Engineer: What is the target?

Analyst: A bacterial acylphosphatase, a small enzyme that hydrolyses acyl phosphates.

Engineer: Its sequence is MKKCVHLHIQGLVQGVGFRYFVNKSARQHYLGGWVKNLPDGRVEVMAEGEELELQEFVSAMRKGSRFSTVQNVEVEWLPATNKFNHFQIID

The starting binder, 80 residues long, is SPLLRELKQRRKEAKQLIRAMEADVRRQEQAGPQSESDARSLQALANALRGVYVQLGRLKAQVREAAANSGEEDDDDDND

This is the structural model for those sequences.
């Protein structure tokens, strides 16, 4: 079942290669969408794909990368839009 | 020293991350962006890469300080 997830990630997650980590993880799980830094220091993600792949992806986001410290991941599950062909880092 | 070893490992991992990100930048540049959205995404990746370079610089300084404090040598002679 295809779903969409909207994440807000808090912690030491900007300036440490975290968006690249998110992009790599999303592509490994065959997800479309995007990741960006927010002005308040959070990272925002929109990801769409198979529900089980999204569940694994969210788990990876909670663990974070070597250089990040993920303190919280807010997760909102949404219906699939079928509008994403690939995953990108945006500004 | 456990601190020095941890900092050296983080420095090595930062170098590995930089190499991976640089390879991705080169790959996207050679392919050429297919849209303005793709071009902006490539710029965002380049900006993220600059951030990791700053982090590597901080790690190098931390390793040097930890090595001096412990009396151990820093053997990071690759590509400095």
């Amino acid at each position: 079942m295809k779903k969409c997830v909207h994440l807000h990630i808090q912690g030491l997650v900007q300036g440490v290669g975290f968006r690249y980590f998110v992009n790599k993880s999303a592509r490994q799980h065959y997800l479309g969408g995007w990741v960006k830094n927010l002005p308040d220091g959070r990272v925002e993600v929109m990801a769409e794909g198979e529900e089980l792949e999204l569940q694994e992806f969210v788990s990876a986001m909670r663990k974070g990368s070597r250089f990040s410290t993920v303190q919280n991941v807010e997760v909102e599950w949404l219906p699939a839009t079928n509008k994403f062909n690939h995953f990108q880092i945006i500004d | 020293s456990p601190l020095l070893r941890e900092l050296k490992q983080r420095r090595k991992e930062a170098k590995q991350l930089i190499r991976a990100m640089e390879a991705d930048v080169r790959r996207q540049e050679q392919a050429g962006p297919q849209s303005e959205s793709d071009a902006r995404s490539l710029q965002a990746l380049a900006n993220a890469l600059r951030g990791v370079y700053v982090q590597l610089g901080r790690l190098k300084a931390q390793v040097r300080e930890a090595a001096a404090n412990s009396g151990e040598e820093d053997d990071d002679d690759d590509n400095d």

Where does it sit?

Analyst: Two binder helices cover the target's Gly15–Gly17 loop, the following helix with Arg19 and Tyr20, the Arg66–Phe67 loop and the Gln88–Asp91 tail. Structures and binding changes here are all computed, not measured.

Engineer: Each round alters the baseline, the best binder so far. Take Ser41Ala with Ala48Glu, in its second helix. Ser41 contacts target Gln88 and hydrogen-bonds to Ile89's backbone; Ala48 grazes Arg19. Does the pair raise affinity?

Analyst: Yes, predicted affinity improves greatly, making this the baseline. Ala41 still touches Gln88. Glu48 forms a salt bridge with target Arg19 and hydrogen-bonds to the backbone of Gly17, Phe18 and Arg19. Backbone NH groups suit a carboxylate, a plausible explanation, though neither replacement is isolated.

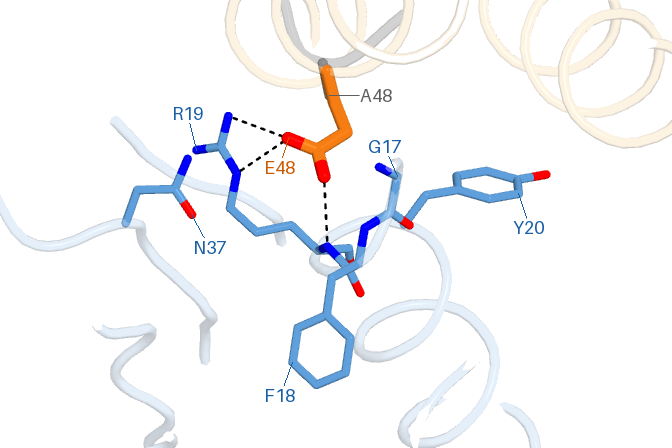
Ala48Glu beside target Gly17, Phe18 and Arg19, with the old side chain gray, the new orange and target residues blue. These views use one predicted model apiece and draw its polar contacts as dashes; the text goes by what most predictions agree on, which may be fewer bonds.

Engineer: Characterise Ala46Lys with Val52Thr. Ala46 has no stable contact; Val52 brushes target Gly15 through Gly17.

Analyst: Unfavourable: modelled binding suffers. Lys46 finds no partner, while Thr52 hydrogen-bonds to target Gly17's backbone. Shedding water from the hydroxyl may cost more than that bond returns, but either replacement could be responsible.

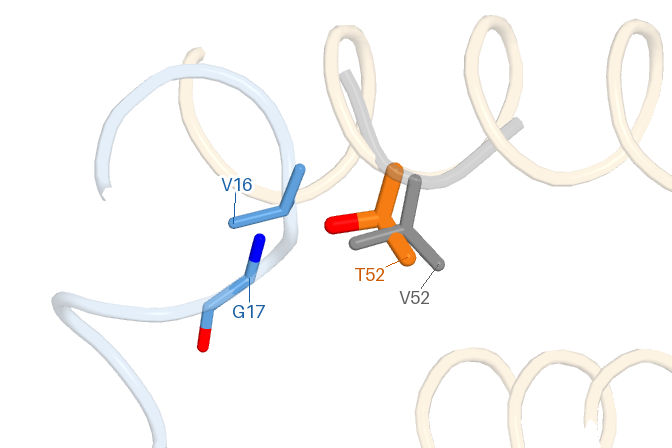
Val52Thr with target Val16 and Gly17.

Engineer: Can I order Ser37Thr with Leu45Asp without losing binding? Ser37 hydrogen-bonds to target Gln88, and Leu45 rests on Tyr20.

Analyst: No, predicted binding drops sharply. Binder positions 37 and 38 lose their bonds to Gln88, and Asp45 abandons Tyr20. A short, charged side chain probably covers that ring poorly, though Thr37 may share the blame.

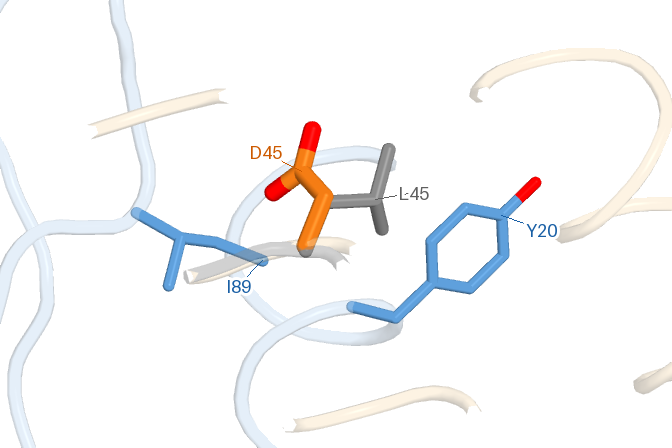
Leu45Asp with target Tyr20 and Ile89.

Engineer: In the first helix, Ala20 just reaches target Tyr20. Does Ala20Glu gain or lose affinity?

Analyst: Neither; predicted affinity is conserved, so the baseline stays. Glu20 forms a salt bridge with target Lys24, perhaps too exposed to water to help.

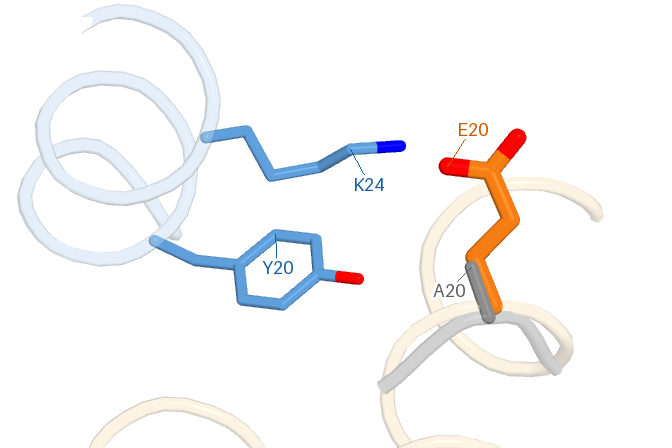
Ala20Glu with target Tyr20 and Lys24.

Engineer: Is Ala20Ser, replacing that same light contact, a gain?

Analyst: No, computed affinity is essentially unchanged. Ser20 hydrogen-bonds to target Tyr20, probably just trading one bond to water for another to protein.

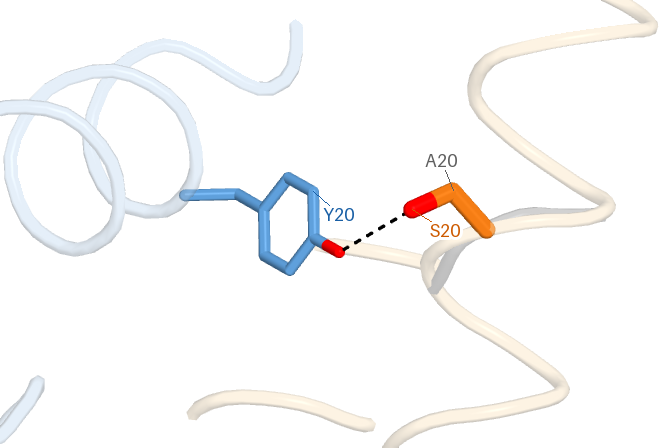
Ala20Ser with target Tyr20.

Engineer: Characterise Gln43Leu. Gln43 skims target Asp91.

Analyst: Neutral: predicted binding holds. Leu43 has no lasting contact, and binder Asn47 loses its hydrogen bond to Asp91, suggesting this edge contributes little.

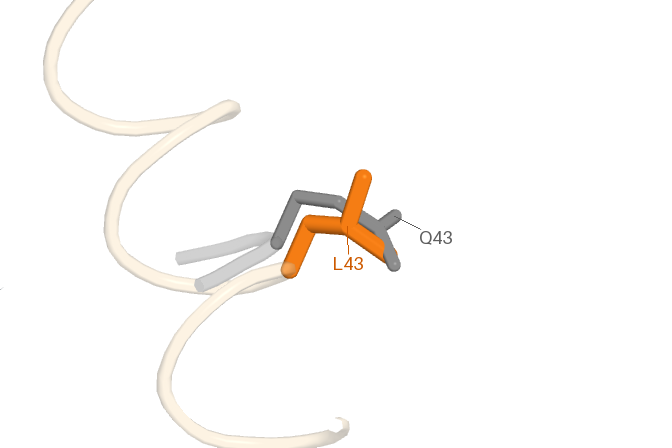
Gln43Leu, with no target residue near enough to draw.

Engineer: Can I safely order Leu17Tyr with Ala20Trp? Leu17 lies against target Tyr20 and Phe67; Ala20 grazes Tyr20.

Analyst: No, binding is expected to fall steeply. Tyr17 adds contact with target Phe21, and Trp20 meets Tyr20 and Lys24, but binder Ala14 leaves Phe67 and Ser37 releases Gln88. Together, the rings may crowd the helix out of position.

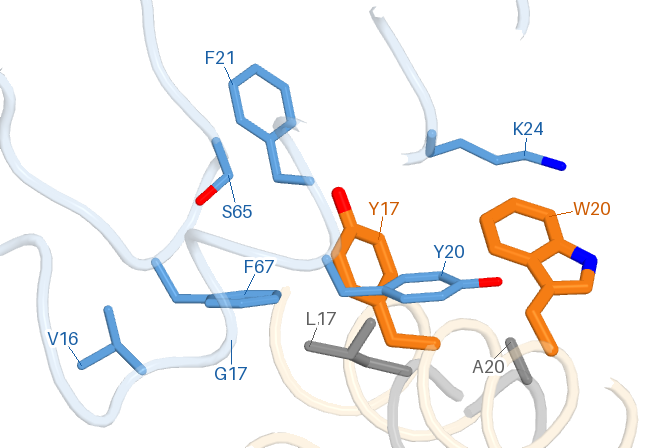
Leu17Tyr and Ala20Trp with target Tyr20, Phe21, Lys24 and Phe67.

Engineer: Does Glu13Gly with Ala41Leu gain or lose affinity? Glu13 touches target Phe67 and forms a salt bridge with Arg66; Ala41 contacts Gln88.

Analyst: It loses predicted affinity. Gly13 has no stable contact, Leu41 only brushes target Asn23, Arg27 and Ile89, and the hydrogen bonds to Gln88 disappear. Glycine may loosen the helix, or leucine may displace the target's tail.

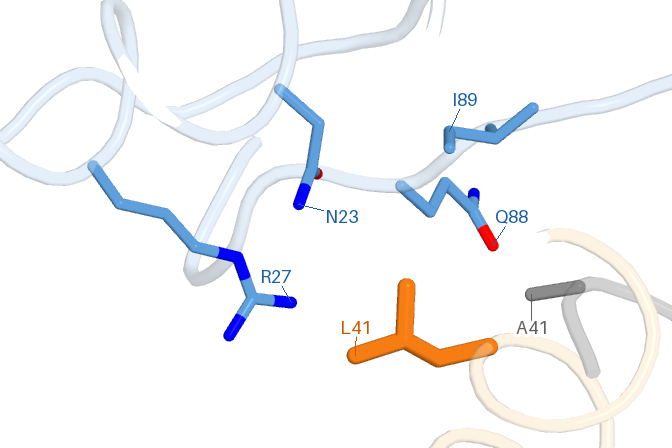
Ala41Leu with target Asn23, Arg27, Gln88 and Ile89.

Engineer: Met21 and Leu45 both press on target Tyr20. Does Met21Tyr with Leu45Phe improve affinity?

Analyst: No, predicted affinity is greatly reduced. The binder has no reliable placement, so its contacts can't be read. Two added rings might overfill the space around Tyr20.

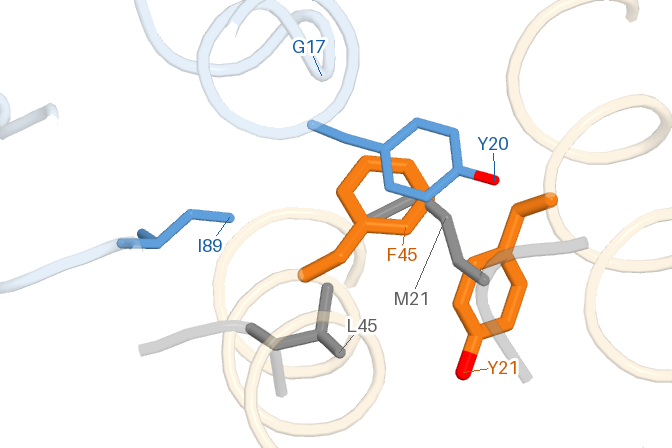
Met21Tyr and Leu45Phe with target Gly17, Tyr20 and Ile89.

Engineer: Characterise Leu17Ile. Leu17 spans target Tyr20 and Phe67.

Analyst: Neutral: modelled binding is unaltered. Ile17 keeps only Phe67, while binder Val52 gains contact with target Val16, and binder Gln55 and Leu59 with Phe67, possibly compensating.

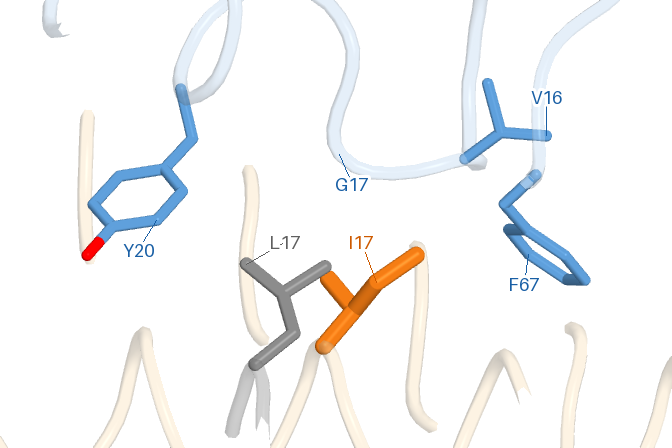
Leu17Ile with target Val16, Tyr20 and Phe67.

Engineer: Can I order Leu17Glu, putting a charge beside those two rings, without losing binding?

Analyst: Yes, predicted binding holds steady, though the baseline stays. Glu17 trades the rings for a salt bridge with target Arg66, and binder Glu48 gains contacts with Tyr20. The position apparently needn't be hydrophobic.

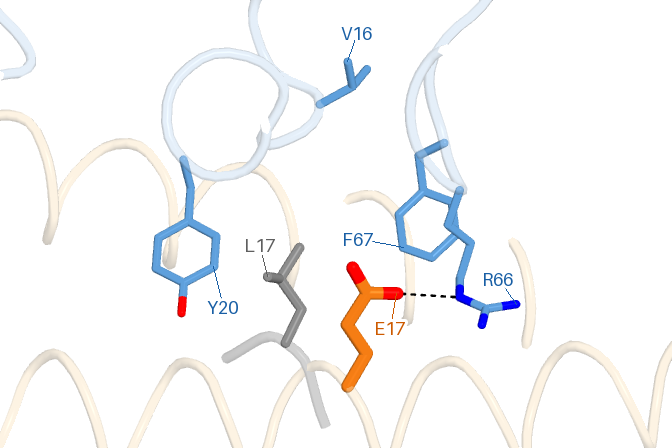
Leu17Glu with target Tyr20, Arg66 and Phe67.

Engineer: Does Glu13Trp gain or lose affinity? Glu13 contacts target Arg66 and Phe67, with a salt bridge to the former.

Analyst: It gains predicted affinity and becomes the baseline. Trp13 lies against Arg66, where its broad ring may suit arginine better than an exposed charge does. Binder Val52, Gln55 and Leu59 also gain contacts, but they do so with Leu17Ile without a net benefit.

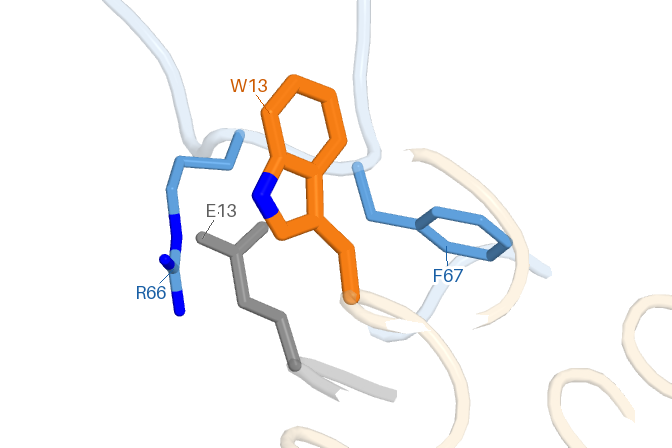
Glu13Trp with target Arg66 and Phe67.

Engineer: Binder Arg10 now leans on target Phe67. Is Arg10Met a gain?

Analyst: No, computed affinity falls markedly. Met10 still touches Phe67, but the binder shifts, pulling its Leu17 off Phe67 and its Ser37 and Ala41 off Gln88. The positive charge may help set the pose; local contacts don't explain how.

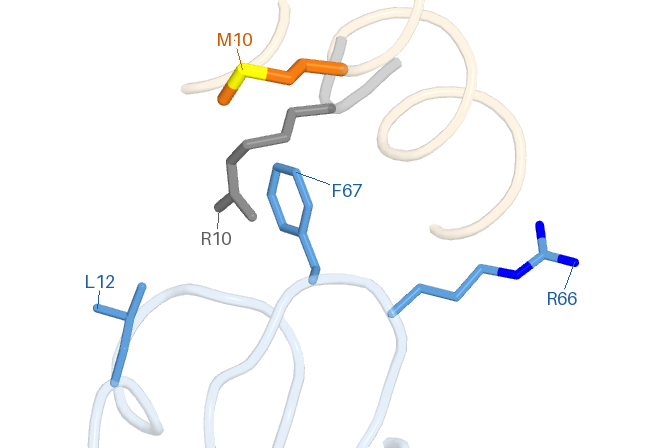
Arg10Met with target Leu12, Arg66 and Phe67.

Engineer: Characterise Gln55Phe in the second helix. Gln55 contacts target Phe67.

Analyst: Favourable: predicted binding improves, and it is carried forward. Phe55 covers both target Val16 and Phe67. Burying that hydrophobic patch likely outweighs losing binder Val52's and Leu59's contacts there, and Glu48's bond to target Gly17.

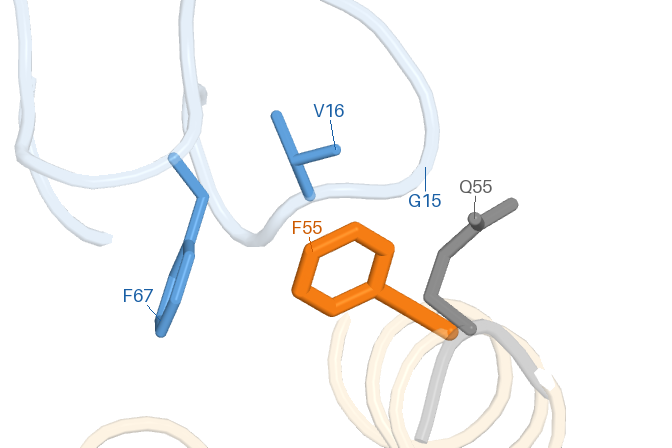
Gln55Phe with target Gly15, Val16 and Phe67.

Engineer: Can I safely order Phe55Thr, replacing the ring on target Val16 and Phe67?

Analyst: No, binding is predicted to drop heavily. Thr55 makes no stable contact, and the binder moves, taking its Ala14 and Leu17 off Phe67. Threonine is probably too short for a patch that glutamine and phenylalanine both reach.

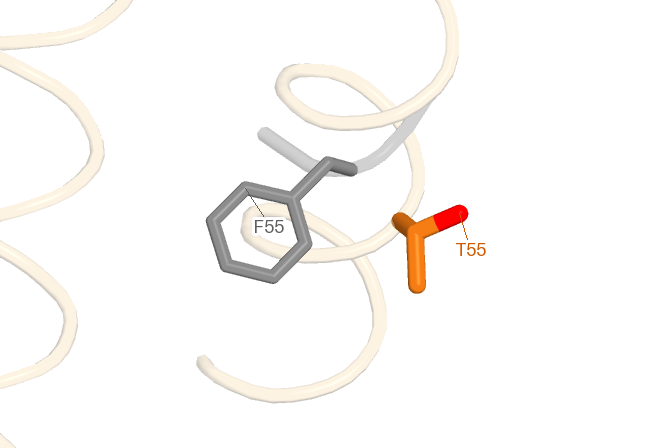
Phe55Thr with the earlier binder overlaid on the new pose and no target residue near enough to draw.

Engineer: Does Leu45Phe alone gain or lose affinity? Leu45 sits on target Tyr20.

Analyst: Neither; modelled affinity is conserved, and leucine stays. Phe45 keeps Tyr20 and adds target Ile89, while binder Ser37 releases Gln88. This casts suspicion on Met21Tyr, or the combination, for the earlier loss, although the baseline has since changed.

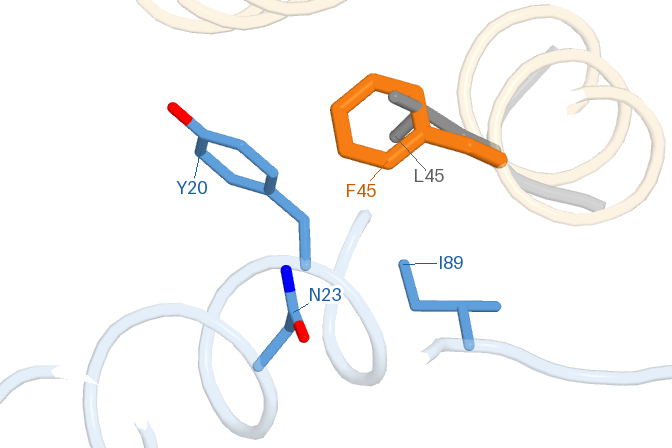
Leu45Phe with target Tyr20, Asn23 and Ile89.

Engineer: Does Ala20Leu with Ser37Glu raise affinity? Ala20 brushes target Tyr20; Ser37 hydrogen-bonds to Gln88.

Analyst: No, predicted affinity stays level. Leu20 still only skims Tyr20, and Glu37 rests against Gln88 without the hydrogen bond, which therefore seems dispensable.

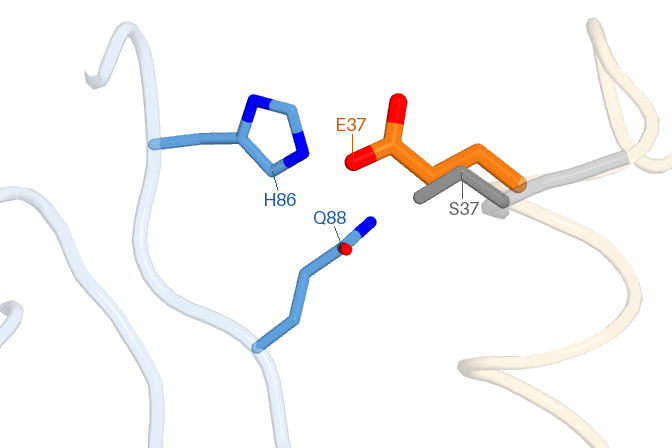
Ser37Glu with target His86 and Gln88.

Engineer: Characterise Phe55Asn, replacing the same contact with target Val16 and Phe67.

Analyst: Very unfavourable: computed binding suffers badly. Asn55 finds no partner, and the binder shifts, losing Leu17's contact with target Phe67 and the hydrogen bonds to Gln88. Like threonine, asparagine probably lacks the reach.

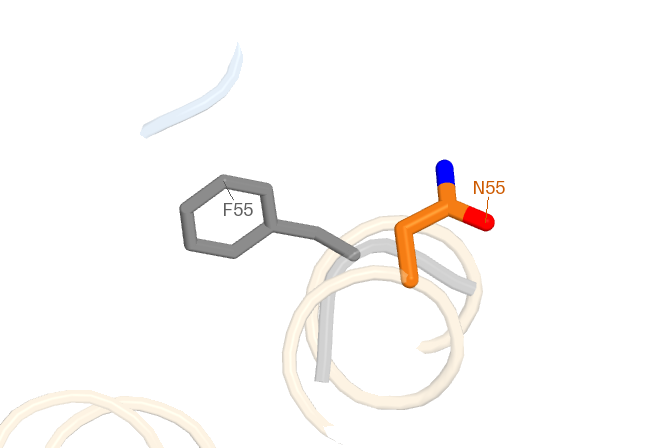
Phe55Asn with the earlier binder overlaid on the new pose and no target residue near enough to draw.

Engineer: Can I order Arg10Lys without losing binding? Arg10 lies against target Phe67.

Analyst: Yes, predicted binding holds, and the baseline keeps arginine. Lys10 also contacts Phe67. Set against methionine, this suggests that a positive charge by the ring matters.

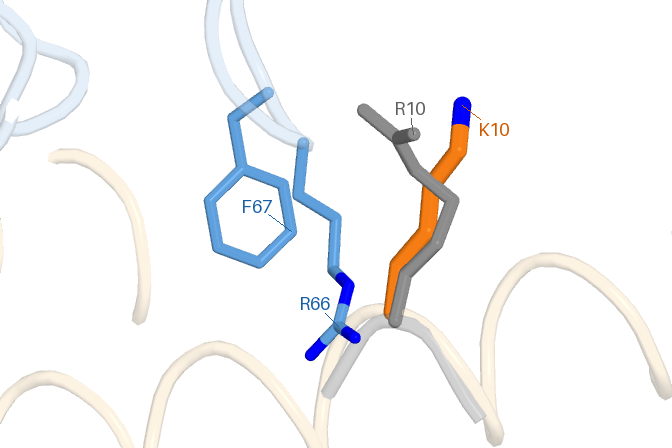
Arg10Lys with target Arg66 and Phe67.

Engineer: Which design is best overall?

Analyst: The one with Glu13Trp, Ser41Ala, Ala48Glu and Gln55Phe. It has a confidently modelled interface and far better predicted binding than the start.

Its sequence is SPLLRELKQRRKWAKQLIRAMEADVRRQEQAGPQSESDARALQALANELRGVYVFLGRLKAQVREAAANSGEEDDDDDND

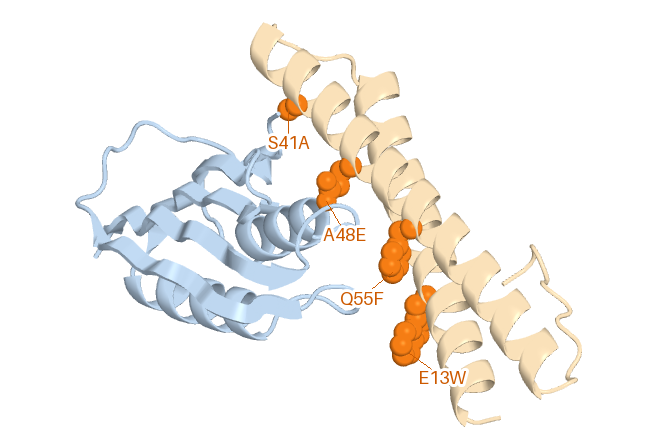
The final complex, target pale blue and binder pale orange, with side chains that differ from the start as orange spheres.

Engineer: What does this target want from a binder?

Analyst: The predictions favour glutamate at binder position 48, against target Arg19 and the nearby backbone, together with alanine at 41. They favour aromatics at 13, against target Arg66 and Phe67, and at 55, over Val16 and Phe67, plus arginine or lysine at 10. Around target Tyr20, they support keeping binder Met21, with leucine or phenylalanine at 45. Binder positions 17, 20 and 43 tolerate some variety.

They argue against short polar residues at 55, removing the charge at 10, and paired large rings at 17 and 20 or at 21 and 45. Asp45, Gly13 and Leu41 are suspect, though each appears only in a pair. Extra polar contacts at the rim bring no predicted gain.